# Substitutions in a minibinder against an Actinocrinis STAS domain-containing protein

The target was a STAS domain-containing protein from Actinocrinis.

Target sequence: MPLDPPASADSGPFDCRVVRDDTAAAVLAACGEIDLSTRDRLLAALTSLFSDRRPLLLDLSQVTFIDCSALRVLQTVHRAHDRFAVVAPSPPVQRLLHLAGARVTVYEGPDAALRALATDRPP

Starting minibinder: MKEEIVRELEEAFKTAEPKVRPDILYLIASLENDIPVPKKRFRAIKKRAREKGASEEYKEALKRIKKGYVN

Predicted structure:
């Protein structure tokens, strides 16, 4: 555990905000850069919202950069949670997902994701 | 060795109490991605496992995690 918080003063700082936390869905919005120095905070926030009774959505629309180390965290969450998805990745993030061959479910926005993931389909 | 612990956590995840499942997911992701588990957080995870009557398999995995992966 770092003694100091990550050095967030150098950019639009990394942050996570719970946008929705109800019986229909959990939605976490991230902003800034997700990399080796911030992915642990992203992981902690995602797992704190985890429930197998509802979809978990990660809104990346305000994320300006994500690296391969952070993508692997998302892939681990995706593998463990049938109804986890990324929504609204920016064009640069979408290109990184494609180049990395990342196996995460992606939707254009939360409405499309909820429509798809609210259906009761077992794996 | 780390792969074996992850396999044990995945099995525990299938049957864990709802309040314990987020902890197990956190541990799986942390181990697979070499993210250190802070000591304070690990203590909370152990406490929840005890309070929720977690399986012996999971408790054994926690002992192994403490030895090598808690920071």
């Amino acid at each position: 555990m770092p003694l100091d918080p990550p050095a967030s003063a150098d950019s639009g700082p990394f942050d996570c905000r719970v946008v929705r936390d109800d019986t229909a869905a959990a939605v976490l919005a991230a902003c800034g850069e997700i990399d080796l120095s911030t992915r642990d905070r992203l992981l902690a926030a995602l797992t704190s919202l985890f429930s197998d009774r509802r979809p978990l959505l990660l809104d990346l629309s305000q994320v300006t950069f994500i690296d391969c180390s952070a993508l692997r965290v998302l892939q681990t969450v995706h593998r463990a949670h049938d109804r986890f998805a990324v929504v609204a990745p920016s064009p640069p993030v979408q290109r990184l997902l494609h180049l990395a061959g990342a196996r995460v479910t992606v939707y254009e926005g939360p409405d499309a994701a909820l429509r798809a993931l609210a259906t009761d389909r077992p794996p | 060795m780390k792969e074996e612990i992850v396999r044990e956590l995945e099995e525990a995840f299938k049957t864990a109490e709802p309040k314990v499942r987020p902890d197990i997911l956190y541990l799986i992701a942390s181990l697979e991605n070499d993210i250190p588990v802070p000591k304070k957080r690990f203590r909370a995870i152990k406490k929840r496992a005890r309070e929720k009557g977690a399986s012996e398999e999971y408790k054994e995995a926690l002992k192994r995690i403490k030895k090598g992966y808690v920071n």

Nothing here was measured in an experiment; all structures and effects on binding were computational predictions.

## R41K and K59L

The variant with R41K and K59L ranked higher than the starting design and became the parent. Binder Arg41, in helix 3, had grazed target Ala44, whereas lysine made no lasting contact. Position 59, in helix 4, stayed off the target with either side chain. The contacts did not explain the gain.

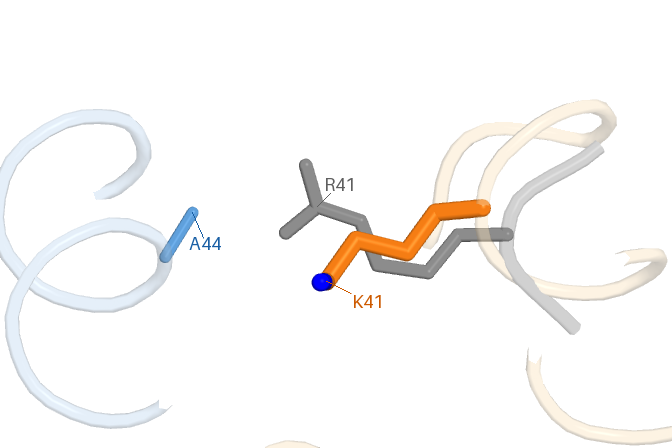
R41K near target Ala44, with the old side chain in gray, the new one in orange and the target residue in blue. Each close-up shows one of several predicted models, with close polar atoms joined by dashes; the description keeps to bonds found in a majority of the models.

## L25K and A29G

With L25K and A29G, the design was predicted to bind far worse than the parent. In binder helix 2, Leu25 had rested against target Thr47, Phe50 and Ala80, and Ala29 against target Leu43 and Thr76. The variant could not be placed reliably. Lysine probably brought charge into a largely nonpolar patch, while glycine may have loosened the helix.

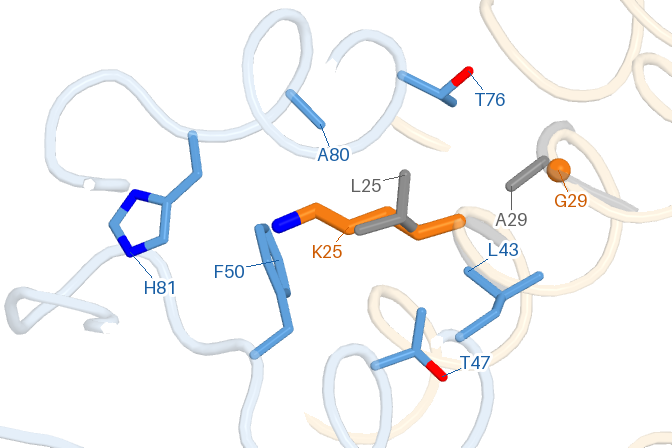
L25K and A29G laid onto the parent's pose, with target Leu43, Thr47, Phe50, Thr76 and Ala80.

## A29V and N33Y

The predicted effect of A29V with N33Y was strongly negative. Binder Asn33, one turn along from Ala29, had made a backbone hydrogen bond with target Arg39 and sat against target Arg72 and Val73. No dependable binding mode emerged. Both substitutions added bulk, so crowding where helix 2 met the target was a plausible cause.

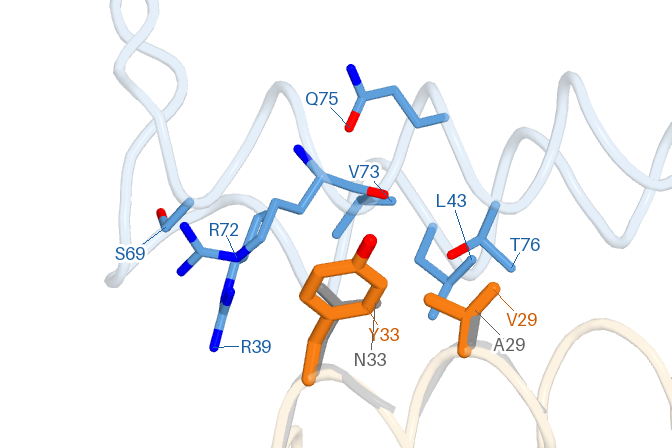
A29V and N33Y overlaid on the parent's pose, near target Arg39, Leu43, Arg72, Val73 and Thr76.

## F13Y and N33T

F13Y plus N33T ranked far lower, and the binder's position became uncertain. Its Phe13, in helix 1, had made nonpolar contacts with target Phe50 and Ala80. Tyrosine added a hydroxyl that may have been costly to bury, while branched threonine may have fitted poorly into the space Asn33 had occupied.

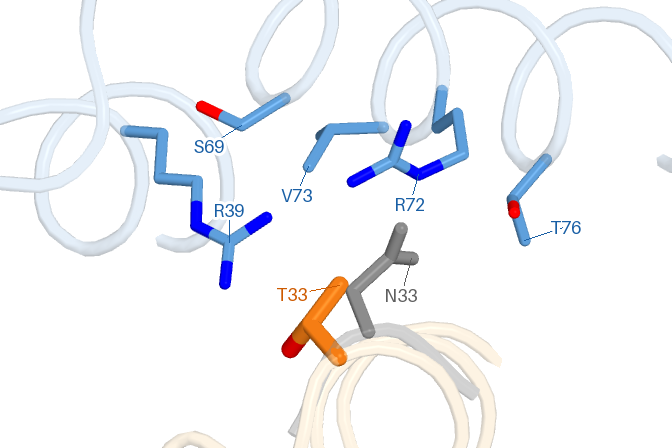
N33T on the parent's pose, among target Arg39, Ser69, Arg72, Val73 and Thr76.

## Y26F and N33D

Y26F and N33D were expected to hurt badly. Binder Tyr26, in helix 2, had lain across target Leu43, Ala44 and Thr47, and phenylalanine removed only its hydroxyl. Aspartate kept roughly the shape of Asn33 but exchanged a hydrogen bond donor for a charge. Without a trustworthy model of the complex, neither small change could be singled out.

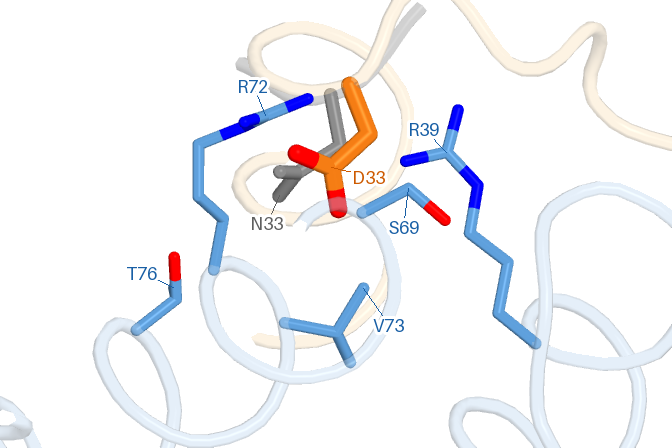
N33D superimposed on the parent's pose, beside target Arg39, Arg72, Val73 and Thr76.

## M1S and K2R

M1S with K2R was predicted to bind better, and both substitutions joined R41K and K59L in the parent. These positions, at the binder's N terminus and the start of helix 1, had no persistent target contact before or after. Any benefit was presumably indirect.

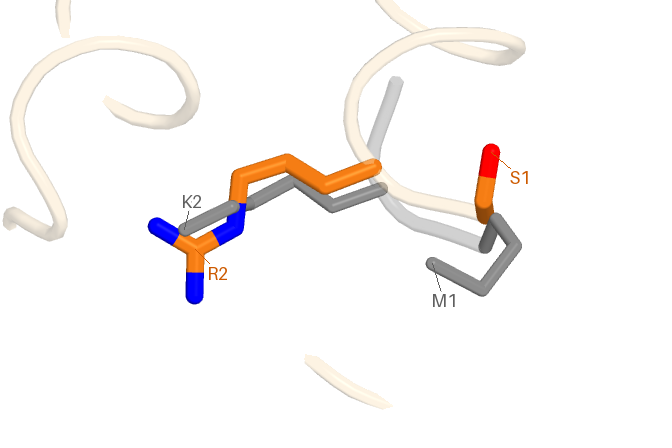
M1S and K2R, with no target residue close enough to be drawn.

## P22S and E32S

The variant carrying P22S and E32S ranked lower. In binder helix 2, Pro22 had leaned on target Phe50, and serine instead hydrogen bonded to that residue's backbone. Binder Glu32 had formed a hydrogen bond with target Thr76 and a salt bridge with target Arg79, but Ser32 only brushed Thr76. Binder Leu25 also lost target Ala80. The new bonds, including one from binder Asn33 to Thr76, apparently did not repay these losses.

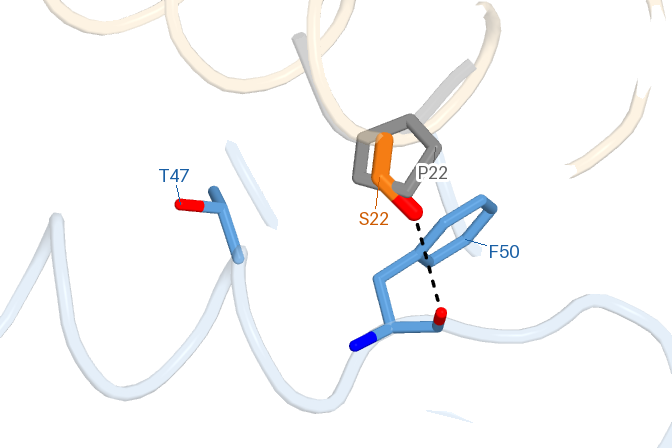
P22S beside target Thr47 and Phe50.

## F13H and D34A

By the model, F13H and D34A made the design much less likely to bind. Binder His13 lost phenylalanine's contact with target Phe50 and scarcely reached Ala80, suggesting that a smaller, more polar ring suited this patch poorly. Binder loop position 34 skimmed target Arg39 either way. Binder Leu25 and Tyr26 lost target Thr47 and Ala44, respectively, although Asn33 gained a hydrogen bond to target Thr76.

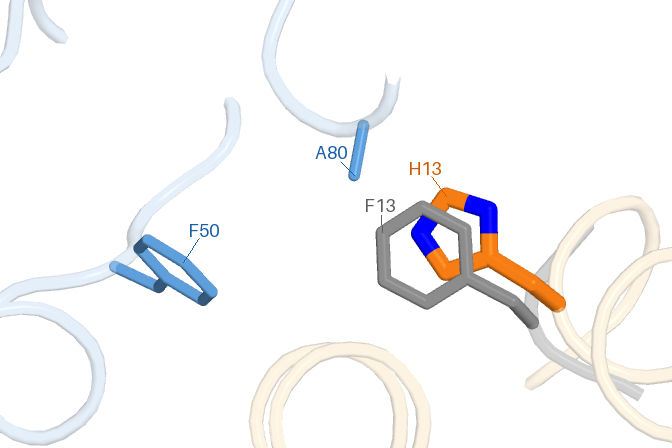
F13H with target Phe50 and Ala80.

## F13Y and E32M

Pairing F13Y with E32M had a large negative predicted effect and left no reliable placement. Methionine could not reproduce binder Glu32's salt bridge to target Arg79, and tyrosine again added polarity near target Phe50. Both F13Y variants fared poorly, but each also changed another interface residue.

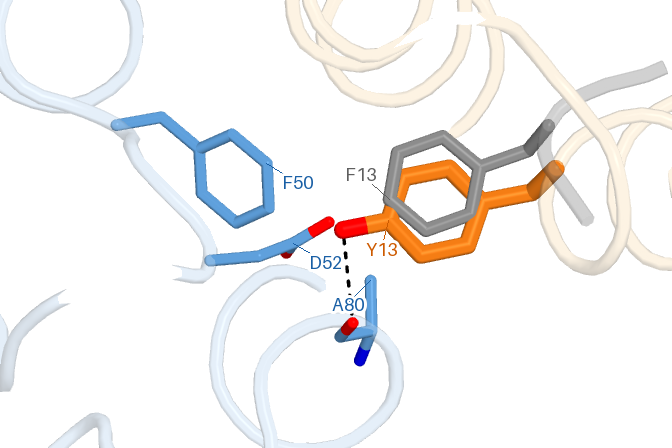
F13Y near target Phe50, Asp52 and Ala80.

## P22I and L25T

P22I together with L25T was predicted to bind much worse. Both original binder residues had touched target Phe50, and the variant found no convincing orientation. Threonine is shorter and more polar than leucine, so it probably covered that surface less well, although isoleucine at 22 may also have contributed.

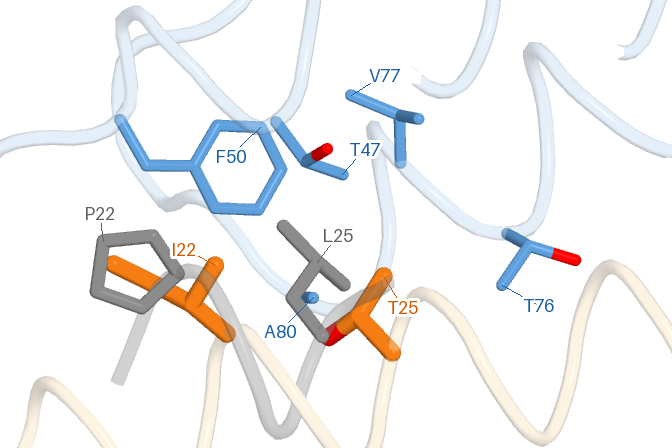
P22I and L25T with target Thr47, Phe50, Thr76, Val77 and Ala80.

## E10S and S30H

E10S and S30H ranked far below the parent, with the binding mode unresolved. Binder Glu10, in helix 1, had made only marginal contact with target Arg79, as had Ser30, in helix 2, with target Leu43. Such light contacts did not explain the drop, though histidine may have needed more room than was available.

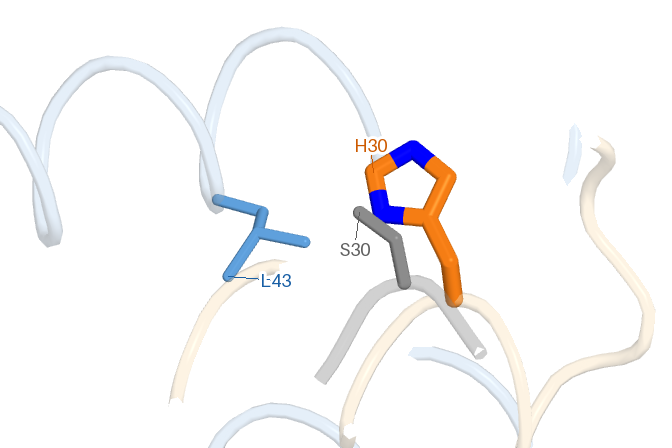
S30H next to target Leu43.

## E10A and E32Y

The combination of E10A and E32Y was expected to hurt greatly, and its complex could not be modelled with confidence. It removed two binder carboxylates near target Arg79. Losing Glu32's salt bridge seemed the likelier problem, and a bulky tyrosine was also unlikely to reproduce its hydrogen bond to target Thr76.

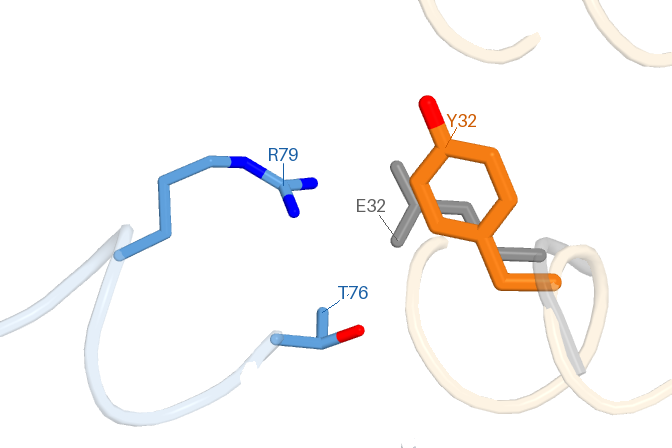
E32Y laid onto the parent's pose, with target Thr76 and Arg79.

## P22Q and E32S

P22Q with E32S ranked far lower and gave no credible bound arrangement. Serine again removed the binder's charged partner for target Arg79. The fall was steeper than for P22S with E32S on the same parent, suggesting that glutamine at binder position 22 fitted less well than serine beside target Phe50.

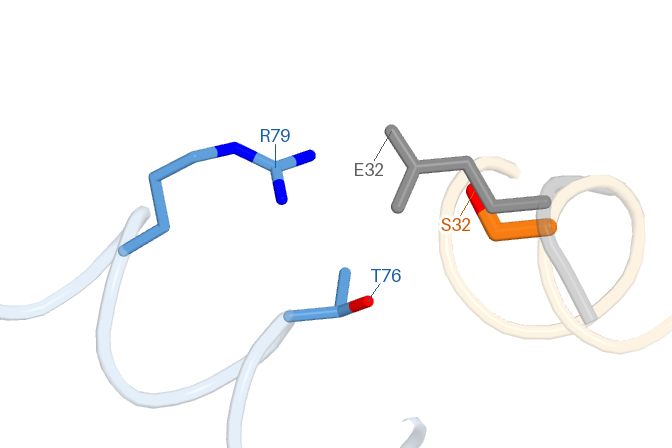
E32S overlaid on the parent's pose, near target Thr76 and Arg79.

## F13P and R21K

For F13P and R21K, the predicted effect was sharply negative. Binder Pro13 lost the contacts with target Phe50 and Ala80 and may have distorted helix 1. In helix 2, Lys21 kept Arg21's salt bridge to target Asp52 but shifted its packing from Asp52 to Phe50. Binder Leu25 and Tyr26 lost target Ala80 and Ala44, respectively, while Asn33 gained a hydrogen bond to target Thr76.

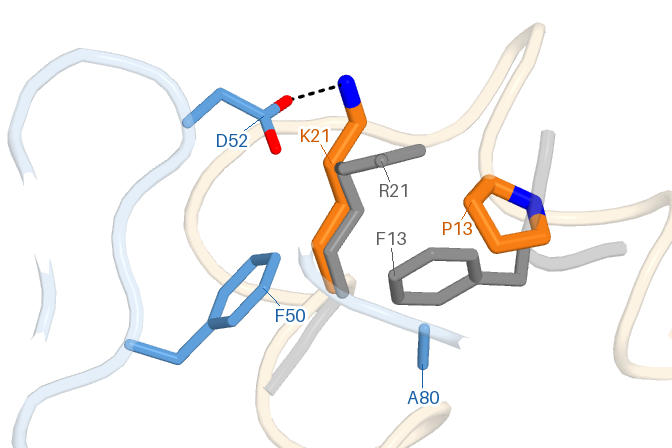
F13P and R21K with target Phe50, Asp52 and Ala80.

## E10K and R21K

E10K with R21K was expected to help, and this variant became the parent. Binder Lys21 retained both the packing and the salt bridge with target Asp52 while adding contact with Phe50, a plausible use of lysine's charged tip and nonpolar stem. Binder Lys10 gave up a faint contact with target Arg79. Binder Asn33 gained its hydrogen bond to target Thr76, though lower-ranked variants had done so too.

Neither substitution could be credited alone. The result did suggest that F13P had driven the previous loss, and that Glu10 was dispensable.

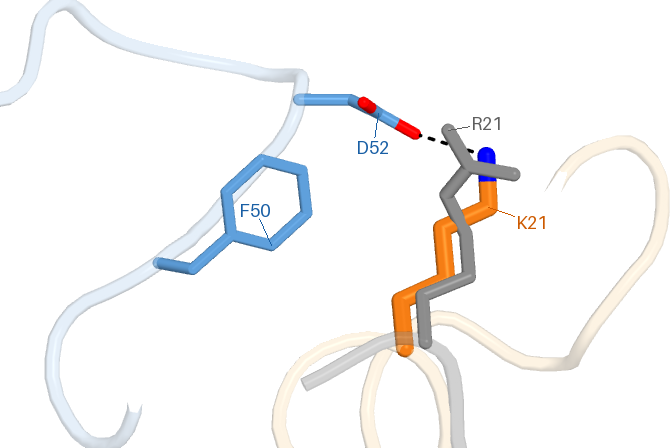
R21K beside target Phe50 and Asp52.

## L25I and I28V

L25I plus I28V was predicted to bind worse than the new parent. Binder Ile25 kept target Thr47 and Phe50 and added Ala80, which Leu25 no longer contacted in this parent. Position 28, also in helix 2, remained at the fringe of target Thr76, and binder Asn33 lost its hydrogen bond to that residue. Branching near the backbone at 25 may have altered how the helix sat.

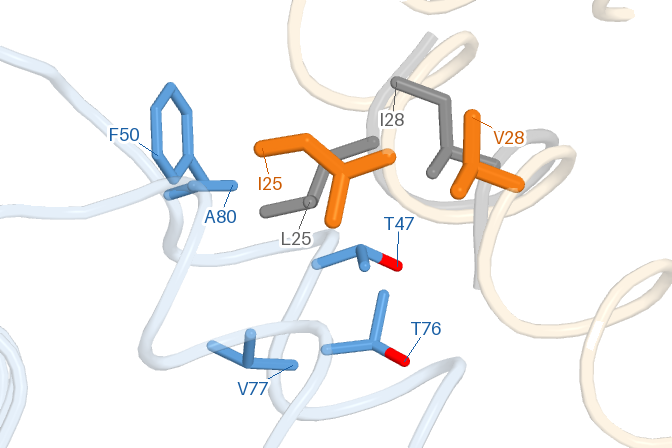
L25I and I28V among target Thr47, Phe50, Thr76, Val77 and Ala80.

## L25V and S30G

L25V and S30G left the design less likely to bind, by the model. Like isoleucine, binder Val25 touched target Thr47, Phe50 and Ala80, and Asn33 again lost its bond to target Thr76. Gly30, like serine, only grazed target Leu43. Both new residues favor helices less than those they replaced, which may have outweighed the added contact.

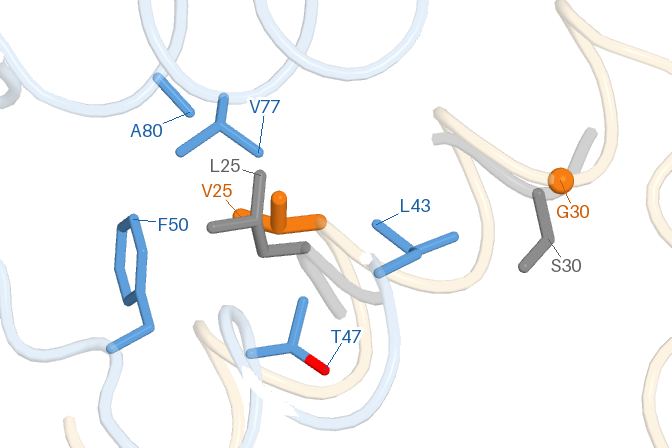
L25V and S30G with target Leu43, Thr47, Phe50, Val77 and Ala80.

## K21P and I35R

The K21P and I35R variant ranked far lower and had no well-defined position on the target. Proline removed binder Lys21's charge opposite target Asp52. Binder Ile35, in a loop, had nestled against target Arg39 and Asp40. Arginine could in principle pair with Asp40, but its length and repulsion from Arg39 may have counted against it.

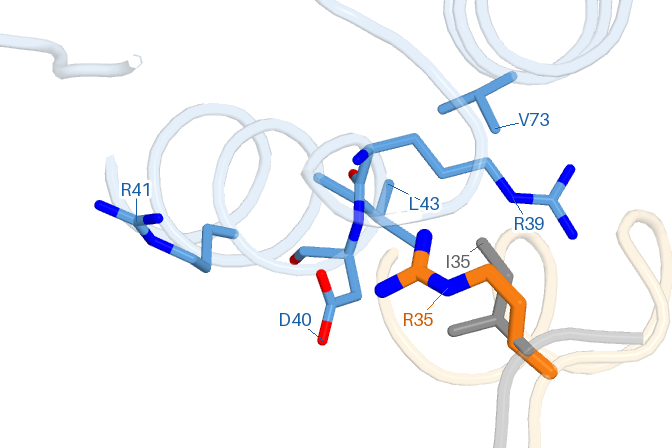
I35R on the parent's pose, near target Arg39, Asp40, Leu43 and Val73.

## K21Y and P22M

K21Y with P22M was predicted to bind far worse, and its placement remained doubtful. Tyrosine could not replace binder Lys21's salt bridge to target Asp52. Binder Pro22 had only lightly touched target Thr47 and Phe50 in this parent, but its rigidity may have helped shape the start of helix 2.

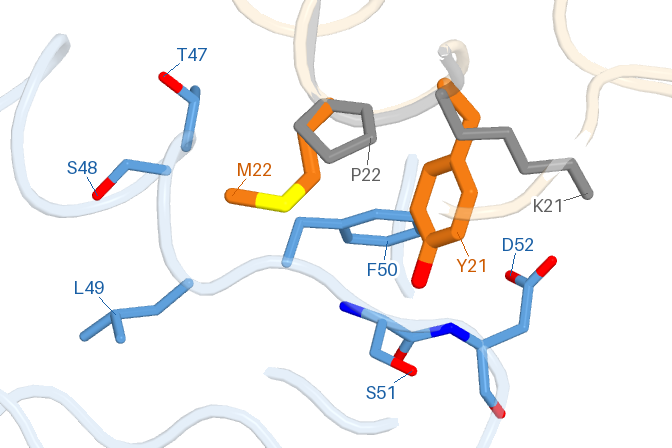
K21Y and P22M laid onto the parent's pose, with target Thr47, Phe50 and Asp52.

## The final design and what the predictions favored

The best design carried M1S, K2R, E10K, R21K, R41K and K59L. It ranked far higher than the start and had a confidently predicted interface.

Final sequence: SREEIVRELKEAFKTAEPKVKPDILYLIASLENDIPVPKKKFRAIKKRAREKGASEEYLEALKRIKKGYVN

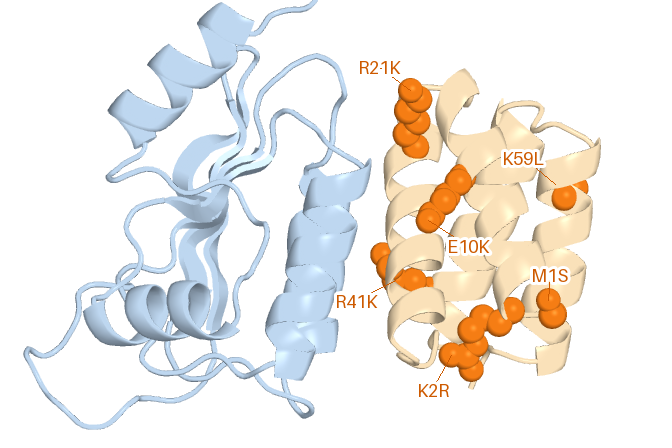
The final complex, with the target in pale blue, the binder in pale orange and side chains that differ from the start as orange spheres.

The predictions favored preserving the face of binder helix 2, supported by Phe13 and Ile35. Of the retained substitutions, only R21K made steady target contact. Nonpolar packing came from binder Phe13 and Leu25 around target Phe50, aromatic Tyr26 across target Leu43, Ala44 and Thr47, small Ala29 against target Leu43 and Thr76, and Ile35 against target Arg39 and Asp40.

Polar residues flanked this patch. The preferred binder offered a positive Lys21 to target Asp52, a negative Glu32 to target Arg79 and Thr76, and a neutral Asn33 to target Arg39, Arg72, Val73 and Thr76.

Because substitutions came in pairs, the cautions for single positions remained inferences. The predictions disfavored polar rings or proline at binder position 13, charged or beta-branched residues at 25, loss of charge at 21 or 32, arginine at 35, and the replacements tried for Pro22, Ala29, Ser30 and Asn33.